Designing a minibinder against the toxin RelE

The target is the addiction module toxin RelE from Gammaproteobacteria.

Target sequence: MRVFITDDFAKFMSKTLLSNADIMQVAAEVNSGLFDADLGGVLKKRIGAKGISKRDANRSIIALKRDDRIYFIDGWRKADVSKTGKEIPDKLLDAYRLVGRSLLAANEQQIQKDIQAGLLIEVGSER

Starting binder: SRKRLIRWLIRVIRLVARQMRKAKDNGDAELYEKFKEKFKELEEMLEEEEEEEKEEEEEEEEEKR

All structures and binding effects described here are computed predictions, not measurements.

Variant 1. With the starting binder as the reference, what does S1R + L42A do?

Result: Predicted affinity decreases sharply. Ser1 forms a backbone hydrogen bond with the target's Ala79, and Leu42, in the binder's second helix, rests against target Lys91. Neither replacement keeps a steady contact, so either loss could be responsible.

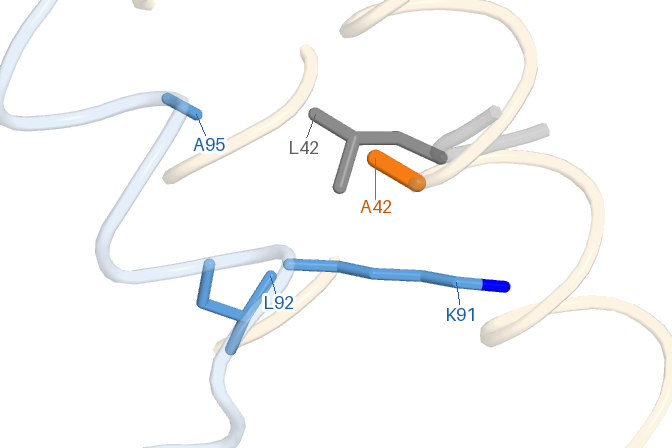
L42A near target Lys91, Leu92 and Ala95, with the old side chain gray, the new one orange and target residues blue. Only one of the repeated predictions is pictured each time, with dashes for its possible hydrogen bonds; some don't hold up in repeat predictions, and the text doesn't count them.

Variant 2. How does L15I + L42E compare with the reference?

Result: Predicted affinity decreases. In the binder's first helix, Leu15 lies against target Tyr96 and Val99; the differently branched Ile15 trades Tyr96 for Asp8, probably a poorer hydrophobic fit. Glu42 still touches target Lys91 but forms no salt bridge.

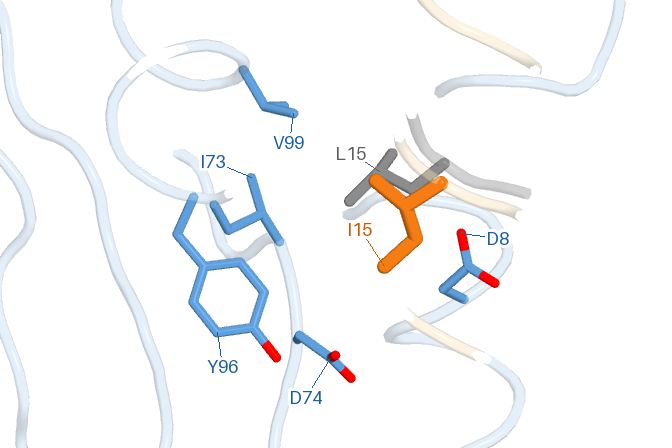
L15I with target Asp8, Tyr96 and Val99.

Variant 3. What follows from V12L + K34Q?

Result: There is a decrease in predicted affinity. Leu12 keeps valine's contacts with target Leu92 and Tyr96 and adds Ala95, but binder residues Trp8, Arg11 and Leu15 lose interactions, suggesting that the extra bulk displaces the first helix. Gln34 stays against target Leu98 and removes a positive charge near Arg101.

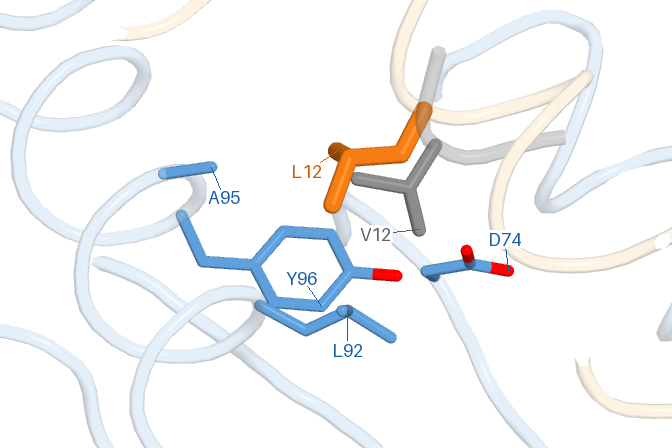
V12L with target Leu92, Ala95 and Tyr96.

Variant 4. What is the effect of K22R + K38S?

Result: Predicted affinity increases, and this variant becomes the reference. Arg22 keeps lysine's salt bridge to target Asp114, adds a hydrogen bond to Ser102 and reaches Gln110 and Leu119. Binder Asn26 also gains a hydrogen bond to Gln110. Ser38 gives up a salt bridge to target Asp94, so arginine's broad, multi-donor tip is the likelier benefit, although it is not tested alone.

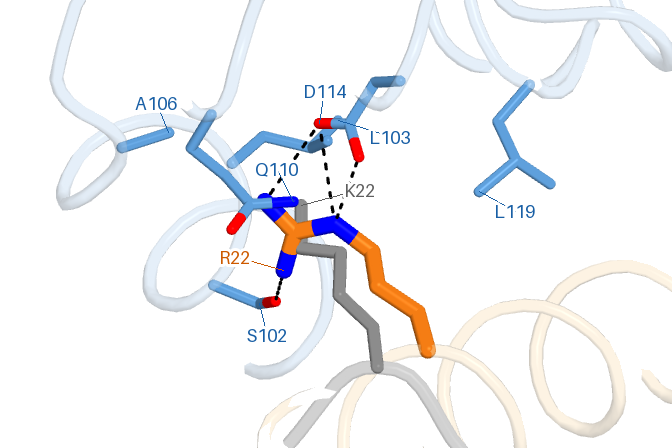
K22R with target Ser102, Gln110, Asp114 and Leu119.

Variant 5. How does K34Y + S38V fare?

Result: Predicted affinity is essentially unchanged, and the reference stays. Tyr34 retains the contact with target Leu98 without placing a like charge beside Arg101, and Val38 meets target Ala95 more firmly than serine does. These plausible gains bring no net benefit.

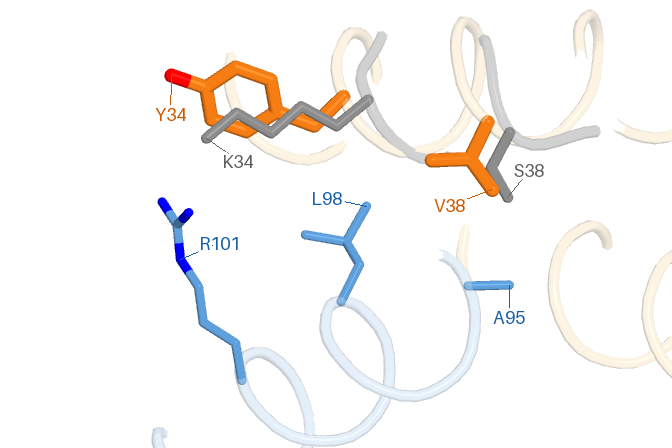
K34Y and S38V with target Ala95, Leu98 and Arg101.

Variant 6. What happens with R11D + R22Q?

Result: The pair decreases predicted affinity. Arg11 forms a salt bridge with target Asp74 and a hydrogen bond to the Gly75 backbone; Asp11 loses both. Gln22 offers target Asp114 only a neutral hydrogen bond and no longer reaches Ser102 or Leu119. Both sites probably prefer a positive partner for their aspartate.

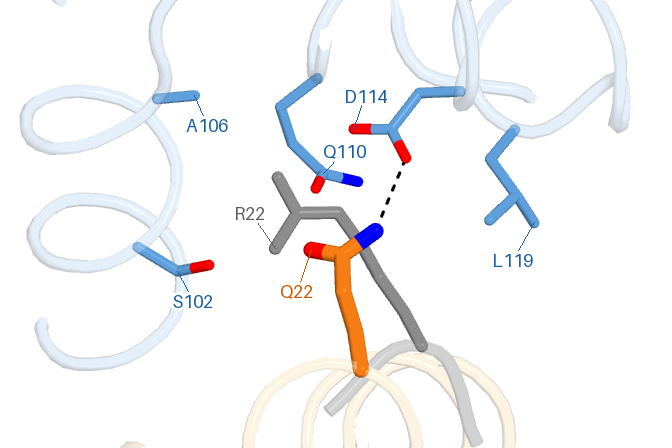
R22Q with target Ser102, Gln110, Asp114 and Leu119.

Variant 7. Which way does L15F + N26Q move predicted affinity?

Result: It decreases. Phe15 keeps target Val99 but leaves Tyr96 for Thr6 and Ile73, while binder Arg11 loses its hydrogen bond to Gly75. Gln26 preserves the hydrogen bond to target Gln110, which makes a poorly fitting ring the likelier cause.

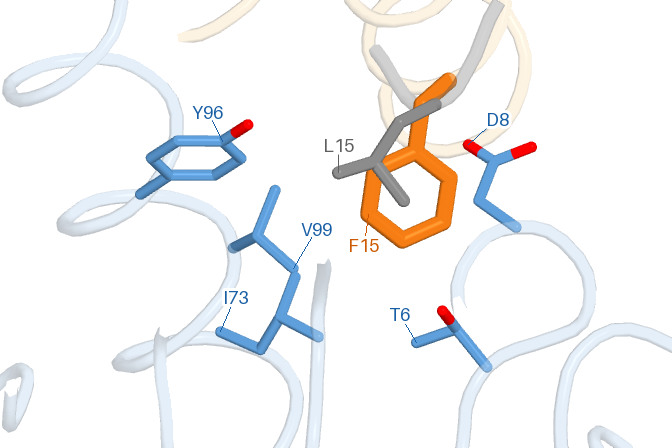
L15F with target Thr6, Ile73, Tyr96 and Val99.

Variant 8. What does R4G + M45F do?

Result: Predicted affinity holds steady, so neither mutation is kept. Phe45 covers the same target residues as methionine: Pro89, Lys91 and Leu92. Gly4 sheds most of arginine's contact with the target's Ala79–Asp80 loop, but also its charge near Arg77. Binder Arg7 gains a salt bridge to Asp80, perhaps compensating.

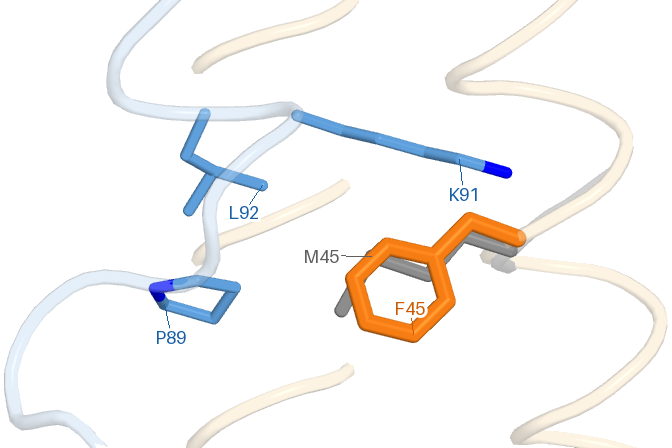
M45F with target Pro89, Lys91 and Leu92.

Variant 9. How does V12K + E41S compare?

Result: A large decrease in predicted affinity follows. Lys12 gains a salt bridge to target Asp74 but abandons Tyr96, and binder Trp8 loses its hydrogen bond to that tyrosine. Ser41, like glutamate, touches target Lys91. Placing a long, charged side chain at a hydrophobic site probably costs more than the ion pair returns.

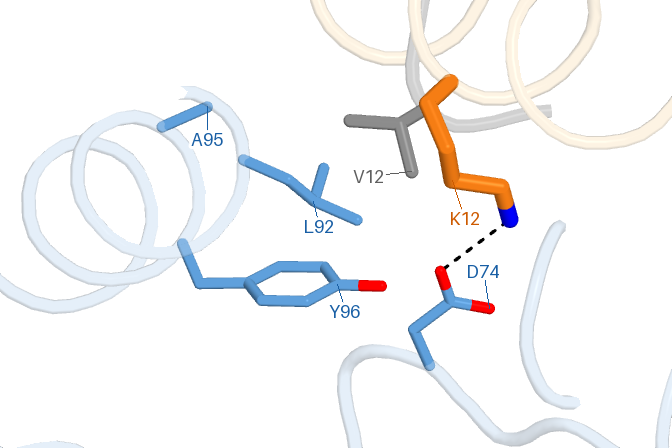
V12K with target Asp74, Leu92 and Tyr96.

Variant 10. What comes of L9E + E41Q?

Result: Predicted affinity stays about level, and the reference is retained. Binder position 9 only grazes target Leu92 with either side chain, and Gln41 keeps the contact with target Lys91. Both positions appear tolerant of these changes in charge.

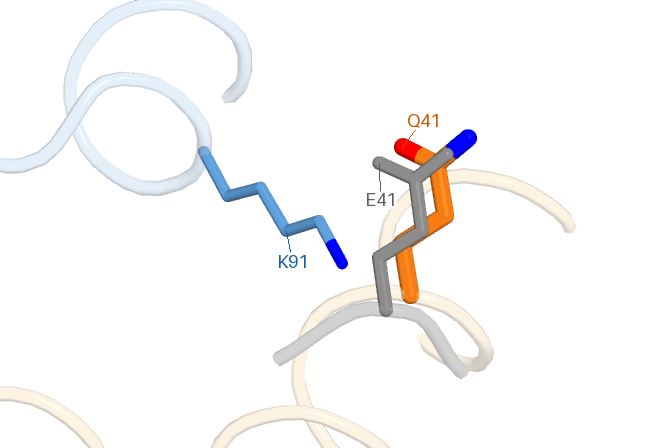
E41Q beside target Lys91.

Variant 11. What is the effect of R14E + L15H?

Result: Predicted affinity decreases. The polar His15 hydrogen-bonds to target Asp8 and touches Thr6 and Val99, but loses Tyr96, and binder Arg11 again releases Gly75. Position 14 has no steady target contact before or after, so the evidence points more toward position 15.

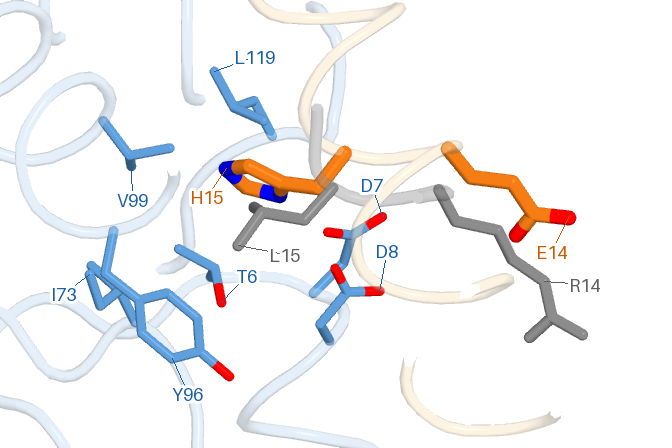
R14E and L15H with target Thr6, Asp8, Tyr96 and Val99.

Variant 12. How does L5R + L42Y fare?

Result: Predicted affinity decreases steeply. Position 5 barely meets the target with either residue. Where Leu42 touches target Lys91 and Leu92, Tyr42 adds Ala95 and hydrogen bonds to the target's backbone, while binder Met45 loses Pro89. The contacts do not explain so large a decrease.

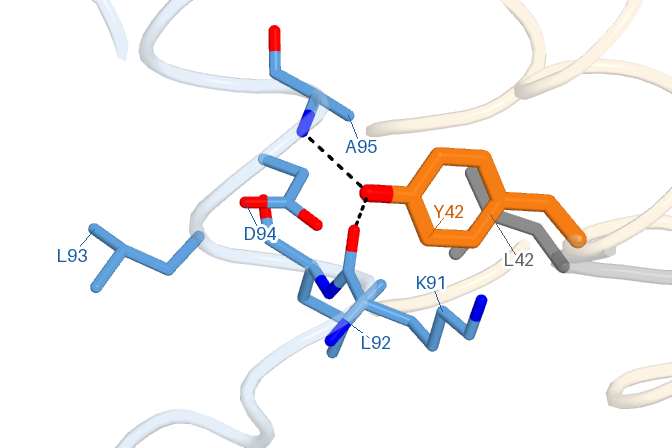
L42Y with target Lys91, Leu92 and Ala95.

Variant 13. What happens with R11L + V16G?

Result: These mutations greatly decrease predicted affinity. Leu11 lies against target Asp8 and Asp74 but cannot reproduce arginine's salt bridge or hydrogen bond. Binder Trp8 and Leu15 also lose their interactions with target Tyr96. Position 16 is marginal to the interface, although glycine there may destabilize the first helix.

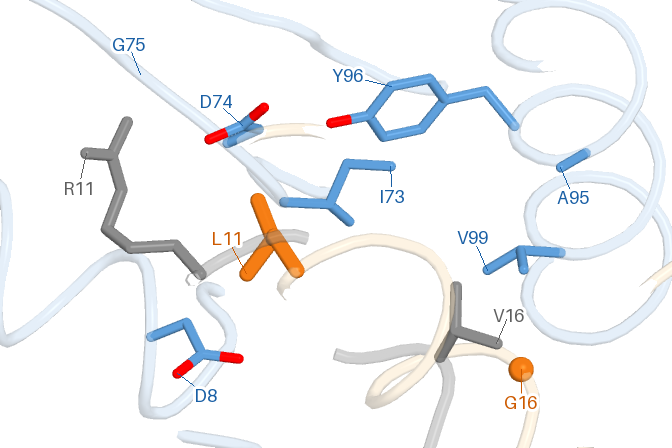
R11L and V16G with target Asp8, Asp74, Gly75 and Tyr96.

Variant 14. What does W8Q + S38M do?

Result: Predicted affinity increases, making this the new reference. Gln8 gives up tryptophan's contacts with target Trp76, Val81, Ile88 and Pro89, yet keeps Leu92 and the hydrogen bond to Tyr96. Met38 reaches target Asp94 and Ala95, filling space that serine leaves open. Binder Leu5, Arg11 and Arg14 gain contacts, while Leu15 loses Val99. The first helix may be settling differently, but neither mutation can be credited alone.

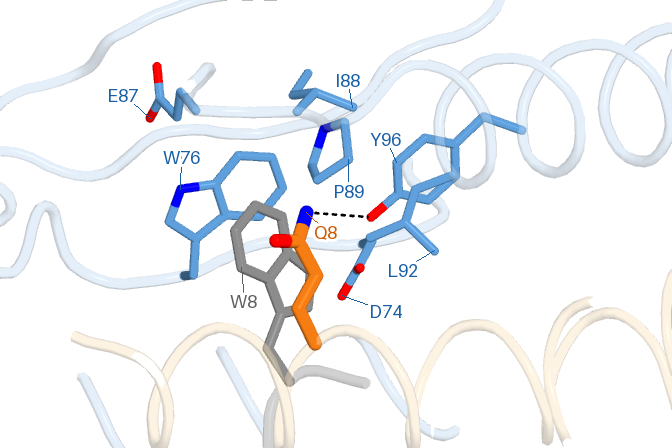
W8Q with target Trp76, Ile88, Pro89, Leu92 and Tyr96.

Variant 15. How does I13T + Q19L compare with that reference?

Result: There is no appreciable change in predicted affinity, and the reference stands. Position 13 makes no steady target contact. Leu19 keeps target Val99 and gains Leu119, but both it and binder Arg22 lose hydrogen bonds to Ser102. Hydrophobic gains may be offsetting polar losses.

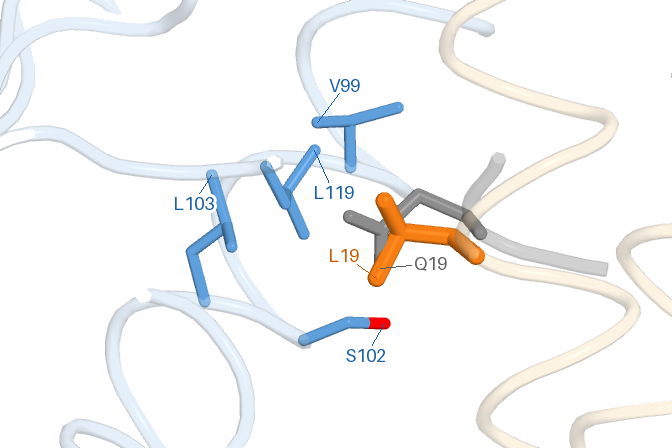
Q19L with target Val99, Ser102 and Leu119.

Variant 16. What follows from L15F + E41F?

Result: Predicted affinity decreases. Leu15 now rests against target Thr6 and Tyr96, whereas Phe15 makes only glancing contacts and misses Tyr96, as in variant 7. Phe41 touches target Lys91 but cannot form the salt bridge that glutamate makes in this reference. Both losses may contribute.

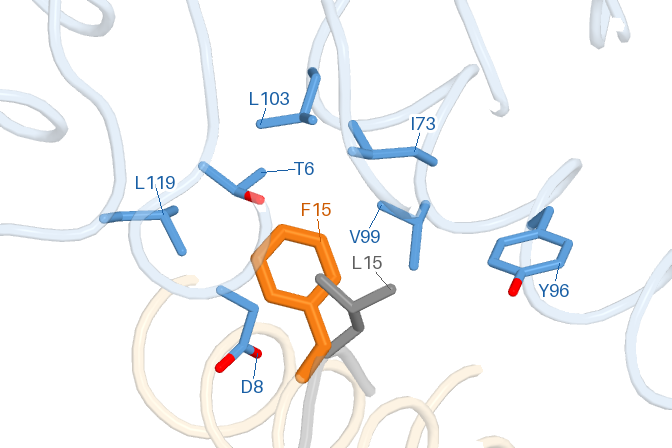
L15F with target Thr6, Asp8, Tyr96 and Val99.

Variant 17. Which way does R14N + F35Y move predicted affinity?

Result: It remains about the same, so the reference is kept. Asn14 loses the salt bridge to target Asp8. Tyr35 retains phenylalanine's contacts with target Leu98 and Val99 and adds hydrogen bonds to their backbone and to Ser102. Binder Gln19 and Arg22 lose theirs to Ser102, so the hydroxyl seems partly to replace existing bonds.

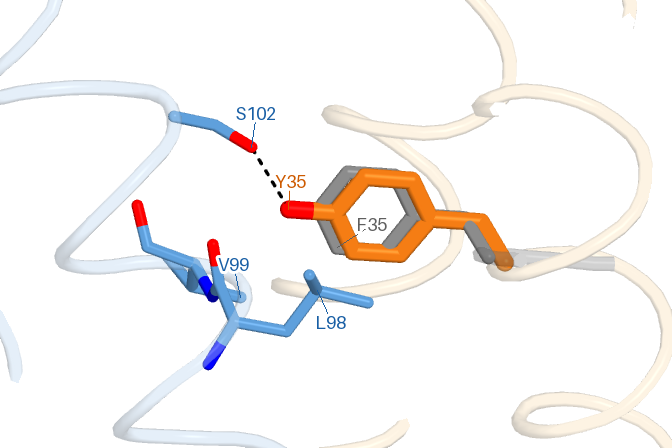
F35Y with target Leu98, Val99 and Ser102.

Variant 18. What is the effect of R14K + L15I?

Result: The variant shows a decrease in predicted affinity. Lys14 loses the salt bridge to target Asp8, although variant 17 tolerates that loss. Ile15 exchanges target Thr6 and Tyr96 for Asp8, Asp74 and Val99, again suggesting that leucine's shape matters.

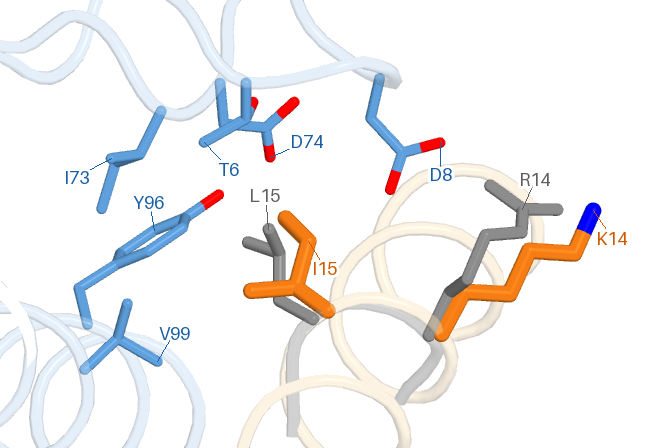
R14K and L15I with target Thr6, Asp8, Asp74, Tyr96 and Val99.

The best design is variant 14, which carries W8Q + K22R + K38M relative to the start. Its interface is modelled with confidence, and its predicted affinity is far higher than the starting binder's.

Final binder: SRKRLIRQLIRVIRLVARQMRRAKDNGDAELYEKFKEMFKELEEMLEEEEEEEKEEEEEEEEEKR

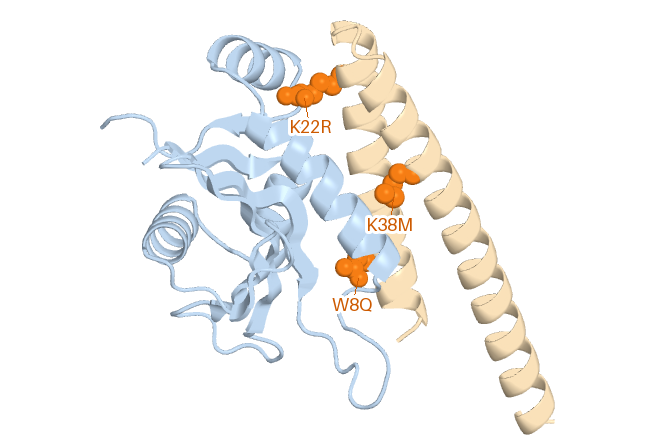
The final complex, with the target pale blue, the binder pale orange and side chains that differ from the start as orange spheres.

What does RelE want from a binder? The predictions favor a closely fitted hydrophobic center, with binder Val12 against target Leu92 and Tyr96 and binder Leu15 against Tyr96. Every replacement tried at position 15 loses that tyrosine contact and accompanies lower predicted affinity. Position 8 can supply its hydrogen bond to Tyr96 from glutamine, without a large ring.

Around this center, the predictions favor arginine at binder position 11 for target Asp74, and at 22 for Asp114 and Ser102. Binder Arg18 pairs with target Asp7 and Asp8, though it is never varied. On the second helix, the favored arrangement has an aromatic residue at 35 against target Leu98 and Val99, methionine at 38 against Asp94 and Ala95, leucine at 42, and methionine or phenylalanine at 45 against Pro89 and Lys91.

Because mutations come in pairs, these preferences are inferences. The predictions argue against added bulk or charge at 12, reshaping Leu15, removing the positive charge at 11 or 22, and replacing Leu42. Extra hydrogen bonds or salt bridges bring no predicted gain in the variants where they displace the contacts with target Tyr96.